Biochemist: The target is the type I-F CRISPR-associated endoribonuclease Cas6/Csy4 from Deferribacterales.

Target sequence: MTHYIDIKMVPPVEVNVPVVLNKVFSRFHKTLIQEECPELAISFPAEKKQKGSPLGDILRIHGNEKELKFFMKTNWLGGMKDYVKFGMVKSVPSNAEHVVVRRVQVKSSAERIRRRQIKRHGLTEEEAREKIPDSLEKRIKEPYIDVKSGSTGNSFRLFIRQEKVSEPRLGGFNKYGLSKGGTVPFF

Starting minibinder sequence: DAELYQEILDELFEELREAMAEGNDAEAIELLEEIEEVIGNLEDVDPDLAEQFEDMRDDAAFEFYFLAQ

Predicted structure:
């Protein structure tokens, strides 16, 4: 990741930053898939710097210069251009740190898994409990983006963790631009 | 156990394909959520296999949320 571009959320007074970020991200995701872009990645350099906006007001997109210029020419922002500011594609500074920006997976409870085994496989409650013992549930505290369908209004939450690491890592990024092991510059 | 979670995911994806083919949006939404959660459980015991299912889930979710209708 040699270059980046920052998309800064600049909502009107009646709209908050997370609402704009959700819409901008959903358009990023849709375009990333539809244009078959290579592995572009994202980060949130303003995370926790603004009240009411846990991921902050900047979506940073990482890639090489050619990929980023191609992506920006797709007009992916559409009507959201009125609610953001962005400049040119820039080179990453030489003193950048390294972060892994990844999805945090929610987990199913033992009870929900047991209900499926009972329903699907005809187990008794006793058989299901023997097969799937009680366990502690993990709670997700990380910030999230609501990824919304434009056509139905249905949505899901995408929980995000940014973790600094001492060494850069090569690795892929998923279709949300989130890490499958790779790092992005952080500055 | 990885084998348990894999079996559940295979079943959920089969049910998801059926729900999407029938236009049963409420069922498809619930199945996509359940798939994501079980992938999370699988990640603890077999992260490479969980990544394969996560890719499958992301493809199905894109089809359902962004291409359907």

Structural biologist: Every structure and outcome we discuss is a computed prediction, untested by experiment.

Biochemist: The first candidate puts E36Q in the binder's second helix. What happens?

Structural biologist: E36 only grazes target Q105, V106 and R157. Predicted binding is essentially unchanged. Glutamine is just as peripheral, so the charge seems to matter little here. The starting design remains our template, the best so far, on which the next candidate is built.

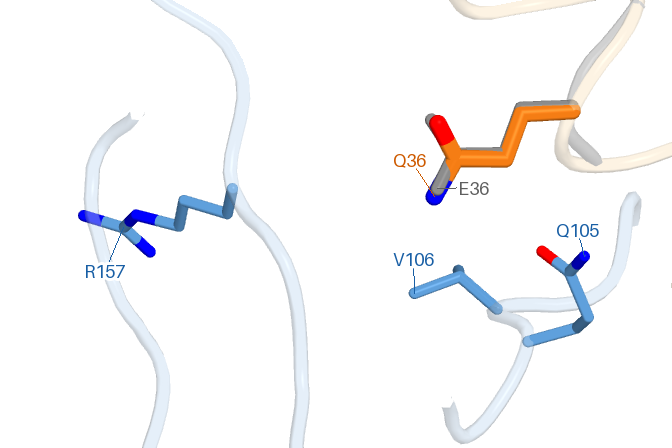
E36Q with Q105, V106 and R157, showing the old side chain in gray, the new one in orange and target residues in blue. In every panel, a dashed line is a polar contact in that particular model; the text goes by what most predictions agree on, which may be fewer bonds.

Biochemist: What about A68D, in the binder's C-terminal loop?

Structural biologist: A68 makes only glancing contact with target S151. Predicted binding is greatly improved, and this becomes the template. Aspartate hardly reaches S151 either, so its own contacts don't explain the gain. Elsewhere, binder R57, F62 and F66 now meet target F156, H29 and K148, respectively. Perhaps the third helix settles better, or the added negative charge suits this basic surface.

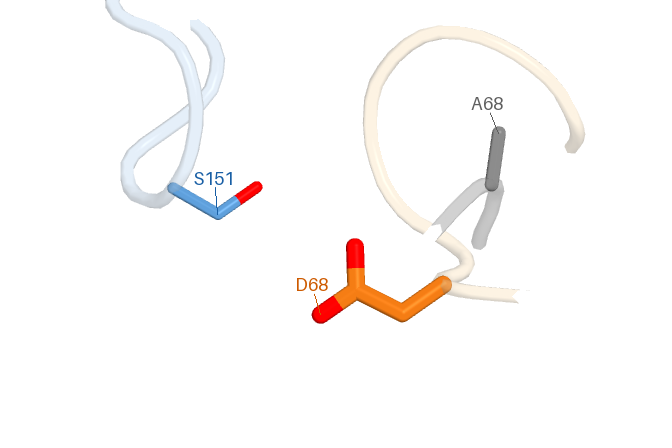
A68D with target S151.

Biochemist: And A61E, in the third helix?

Structural biologist: A61 has no lasting contact with the target. The mutation improves predicted binding and joins the template. Glutamate forms a salt bridge with target R103, lies against F156 and hydrogen bonds to Y176. Its length and charge probably let it engage partners that alanine cannot reach.

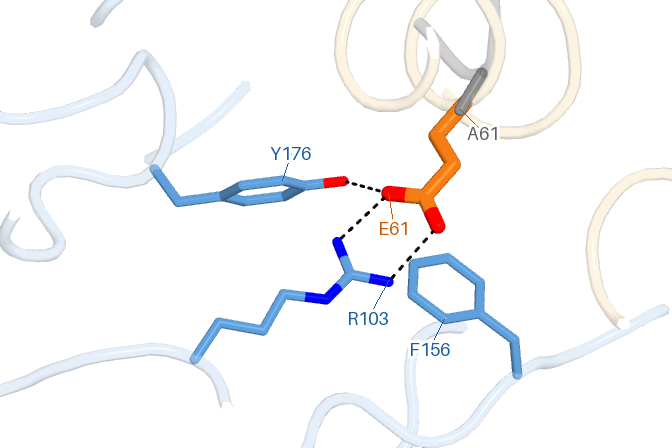
A61E with target R103, F156 and Y176.

Biochemist: Suppose I39S in the second helix comes with E54L and E61I in the third.

Structural biologist: Binder I39 rests against target Q105, E54 hydrogen bonds to that same residue, and E61 engages target R103, F156 and Y176. Predicted binding is greatly reduced, so the template stays. S39 loses contact, L54 touches Q105 without a hydrogen bond, and I61 keeps only F156. Losing the polar interactions of E61 is a plausible cause, though the other mutations may contribute.

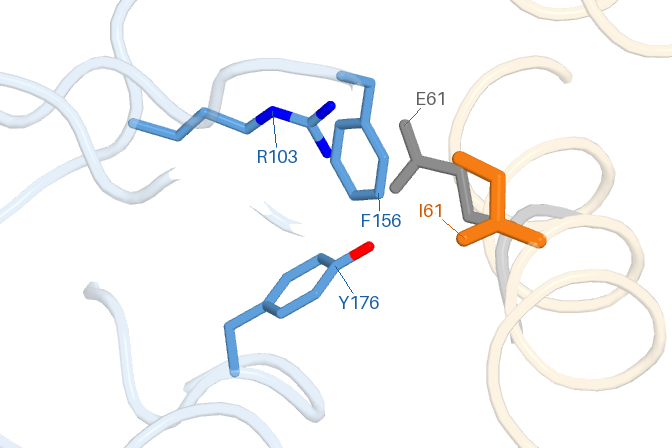
E61I with target R103, F156 and Y176.

Biochemist: How do E36S, E54Y and Y65F fare, across those same helices?

Structural biologist: In this template, E36 pairs with target R103 and touches Q105, and E54 hydrogen bonds to Q105. Binder Y65 lies along target N154, S155 and F156. Predicted binding is about unchanged, and we keep the template. S36 has little contact, but Y54 retains the hydrogen bond and F65 the same neighbors. That suggests the ring at position 65 matters more than its hydroxyl.

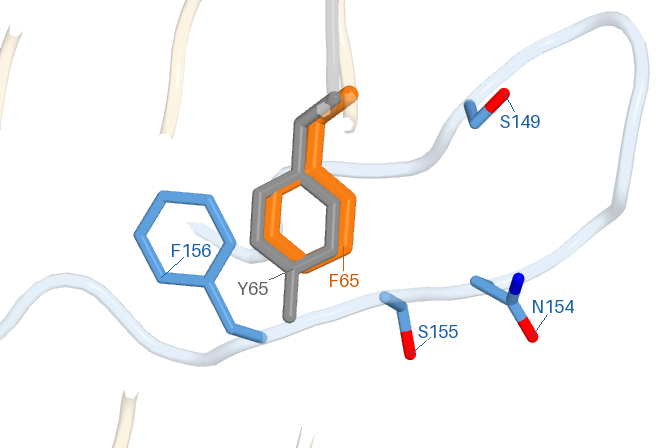
Y65F with target S149, N154, S155 and F156.

Biochemist: Next are I29Q and N41D in the second helix, with R57L in the third.

Structural biologist: I29 touches target N154, N41 hydrogen bonds to the backbone of target S108, and R57 leans on target R103 despite their like charges. This combination reduces predicted binding and is dropped. Q29 adds a hydrogen bond to the backbone of target S155, D41 adds one to S108, and L57 scarcely reaches R103. Lost packing at position 57 may outweigh the relief from repulsion, but that mutation isn't isolated.

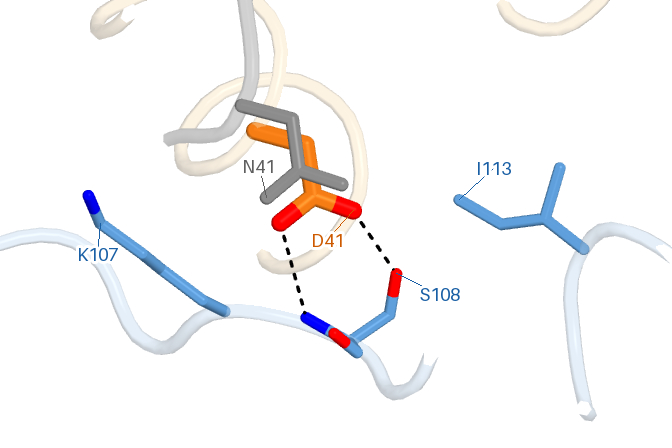
N41D with target K107, S108 and I113.

Biochemist: What of D59Y, F62V and Y65S, all in the third helix?

Structural biologist: D59 forms a salt bridge with target K175, F62 sits against target K30 and I33, and Y65 covers target N154 through F156. Predicted binding is sharply reduced, and the template stands. The binder cannot be placed reliably, so I can't describe new contacts. Shrinking both aromatic side chains probably removes important packing, and the lost charge could add to the cost.

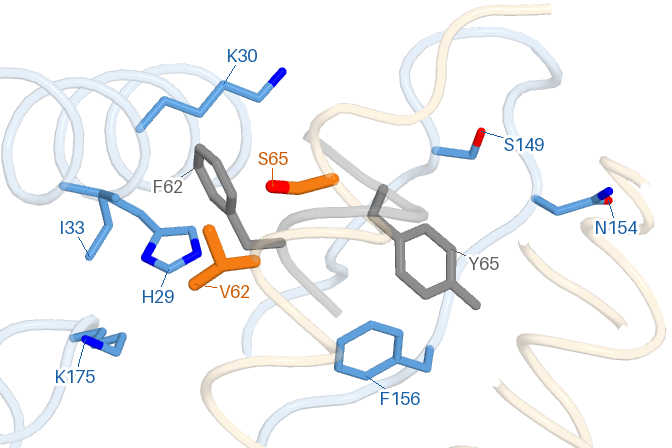
Y65S and F62V with target residues including K30, I33, N154 and F156.

Biochemist: And E37Q alone, in the second helix?

Structural biologist: E37 lies along target V106, K107 and S108, with a backbone-to-backbone hydrogen bond to S108 and a salt bridge to R112. The mutation leaves predicted binding effectively unchanged and isn't adopted. Glutamine preserves the packing and backbone bond while hydrogen bonding to R112, so a neutral side chain of similar shape appears sufficient.

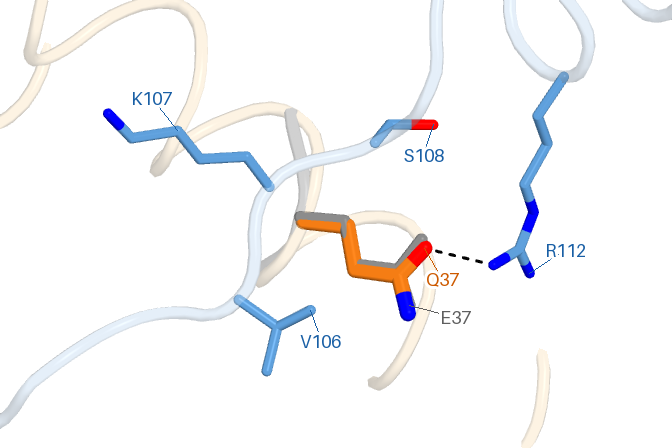
E37Q with target V106, K107, S108 and R112.

Biochemist: What does the same swap do in the third helix, as E54Q?

Structural biologist: E54 hydrogen bonds to target Q105. Here predicted binding is greatly reduced, so the template keeps glutamate. Q54 still makes that bond, and the local contacts don't explain the drop. Farther away, binder E37 and N41 lose their hydrogen bonds to the backbone of target S108, and binder L4 leaves target I132, which may reflect a shift of the whole binder.

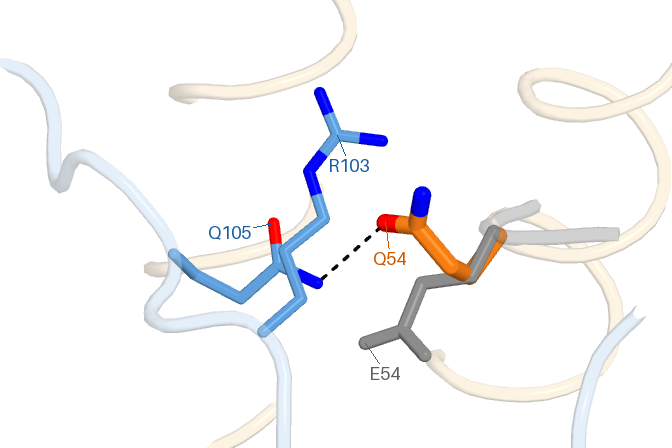
E54Q with target R103 and Q105.

Biochemist: Take E36N and E37Q in the second helix, plus Q69D at the C-terminus.

Structural biologist: E36 and E37 form salt bridges with target R103 and R112, respectively. Binder Q69 touches target S149 and has hydrogen bonds to K30 and the K148 backbone. Predicted binding is improved, and all three mutations enter the template. N36 and Q37 replace their salt bridges with hydrogen bonds. D69 keeps its backbone bond to K30 and hydrogen bonds to target S149 and S151 and the backbone of G150 and S151. Serine hydroxyls and backbone amides suit a carboxylate, making D69 a likely contributor, although it isn't tested alone.

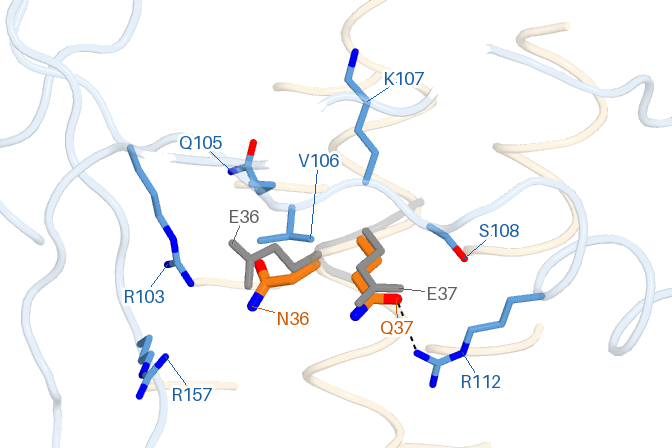
E37Q and E36N with target residues including R103, V106, K107, S108 and R112.

Biochemist: How about D44P in the second helix, with E51F and F66W in the third?

Structural biologist: D44 and E51 form salt bridges with target K107 and K180, respectively, while F66 nestles against target S26, H29 and V147. The result is reduced predicted binding, so none is kept. W66 reaches further, to target K30, F156 and Y176, but both salt bridges disappear, and proline may distort the helix. Those costs could outweigh any benefit from the larger ring.

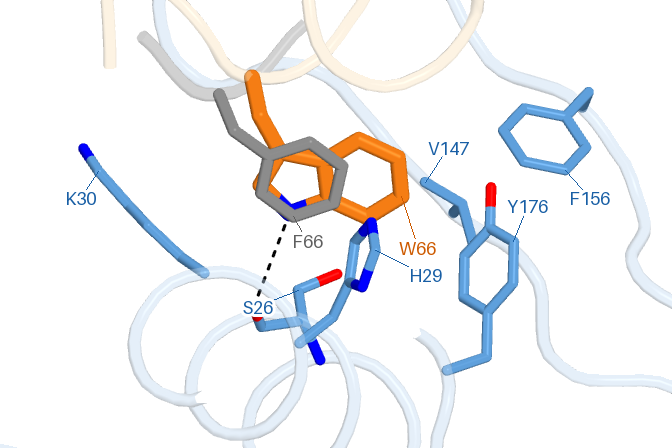
F66W with target S26, H29, K30, V147, F156 and Y176.

Biochemist: What happens with R57W by itself?

Structural biologist: That third-helix arginine still lies against target R103. With tryptophan, predicted binding is greatly reduced, and the template is retained. No dependable bound arrangement emerges. The bulky ring may not fit, and since the leucine candidate also lost ground, this position may prefer a long, flexible, polar side chain.

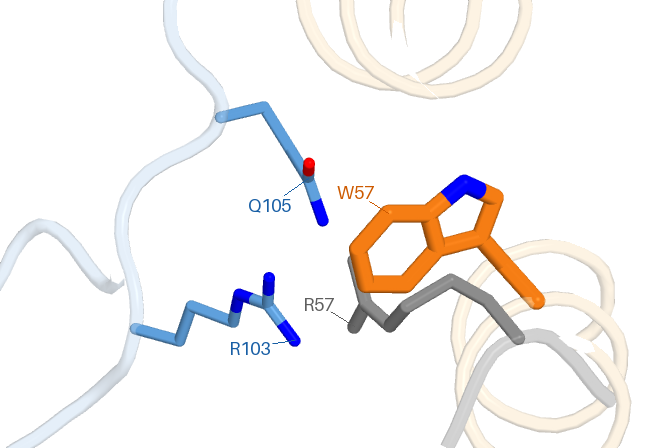
R57W with target R103 and Q105.

Biochemist: And L12P, in the first helix?

Structural biologist: L12 rests on target R116. Proline reduces predicted binding, so leucine stays. P12 touches target R120 instead, and the neighboring binder E11 loses its salt bridges to R116 and R120. Proline lacks the backbone amide hydrogen a helix uses, so it probably disturbs this segment.

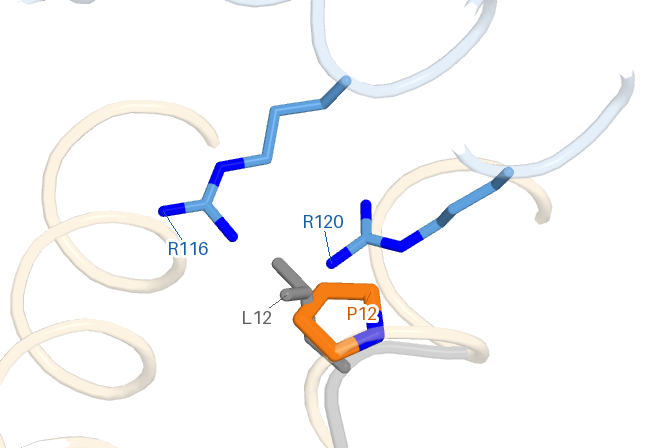
L12P with target R116 and R120.

Biochemist: How does E54Q behave on the present template?

Structural biologist: By now, E54 in the third helix only brushes target Q105. Predicted binding is practically unchanged, and the template stays. Q54 is similarly detached. Given the large earlier drop, the effect of this mutation seems to depend on the surrounding sequence.

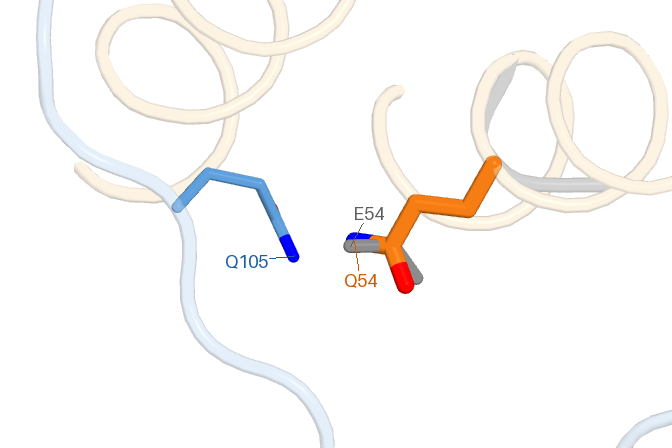
E54Q with target Q105.

Biochemist: What about E7D, in the first helix?

Structural biologist: E7 makes marginal contact with target K131. There is no appreciable change in predicted binding, and the mutation isn't carried forward. The shorter aspartate has no persistent partner, but there was probably little to lose.

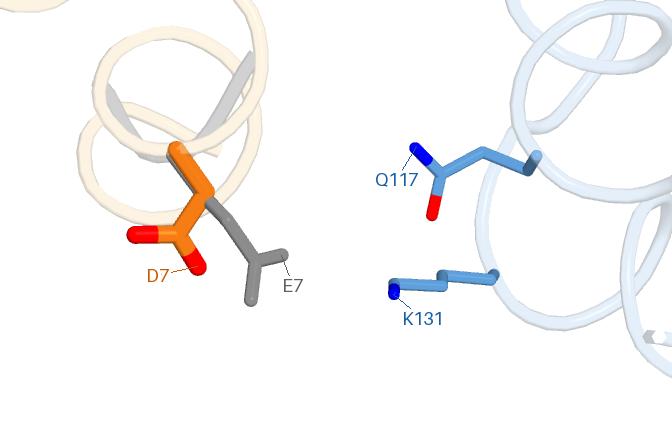
E7D with target Q117 and K131.

Biochemist: Consider E15V in the first helix, with D59S and F66K in the third.

Structural biologist: E15 forms salt bridges with target R116 and R120, D59 pairs with target K175, and F66 contacts target S26, H29 and V147. Together the mutations reduce predicted binding, leaving the template as it is. V15 and S59 give up those salt bridges, and K66 moves to target T152. Removing acids and adding a lysine probably suits this basic surface poorly, and the lost aromatic packing may matter too.

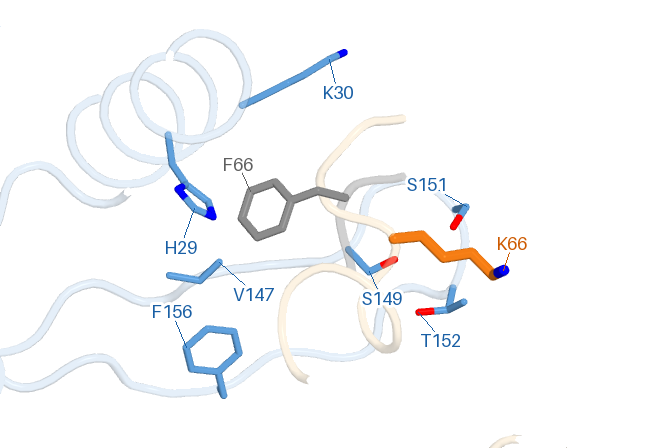
F66K with target residues including H29, K30, V147 and T152.

Biochemist: And Y5M and E11M in the first helix, with D55E in the third?

Structural biologist: Y5 skims target I113. E11 forms salt bridges with target R116 and R120 and hydrogen bonds to H121, while D55 pairs with target K180. Predicted binding is strongly reduced, and the candidate is set aside. E55 keeps its salt bridge, but M5 has no stable contact and M11 only rests against H121. Binder L4 and L12 also lose their partners. Removing the charge of E11 may unseat the first helix, though the mutations can't be separated.

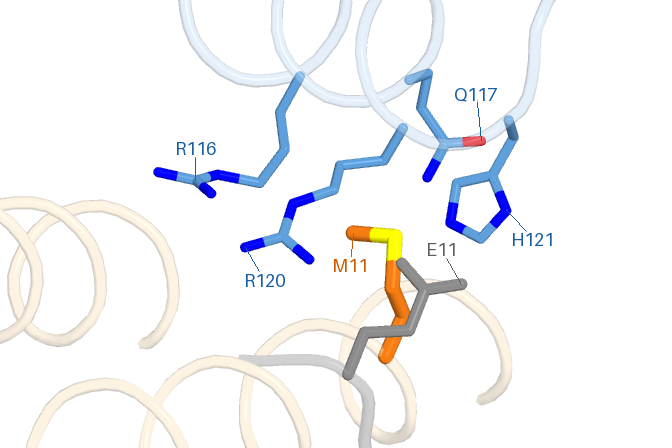
E11M with target R116, Q117, R120 and H121.

Biochemist: Which design comes out best overall?

Structural biologist: The template carrying E36N, E37Q, A61E, A68D and Q69D. Its predicted binding is greatly improved over the start, and its interface is modelled with confidence.

Final sequence: DAELYQEILDELFEELREAMAEGNDAEAIELLEEINQVIGNLEDVDPDLAEQFEDMRDDAEFEFYFLDD

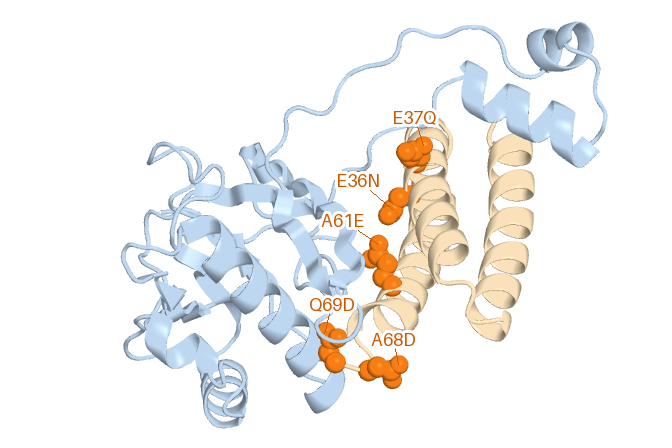
The whole final complex, with the target pale blue, the binder pale orange and side chains that differ from the start as orange spheres.

Biochemist: So what does this target want from a binder?

Structural biologist: The predictions favor acidic side chains facing its arginines and lysines. Binder E11 and E15 meet target R116 and R120, binder D58 and E61 meet target R103, and other acids reach target R102, K107, K175 and K180. An acidic tail is favored too, with binder D69 beside target S149 through S151. Among the gains, only A61E and A68D are supported by single mutations. Charge appears optional at binder positions 36 and 37, where amides can hydrogen bond to target R103 and R112.

They also favor keeping aromatic rings at binder positions 62, 65 and 66, against the target helix around H29 and the strands around V147 and F156, though that evidence comes from combined mutations. Binder Q37 and N41 hold the backbone of target S108, and binder R57 seems worth keeping despite its charge. The changes they discourage are proline in the helices, hydrophobic replacements for R57 or the salt-bridging acids, and small or positively charged substitutes for those aromatic rings.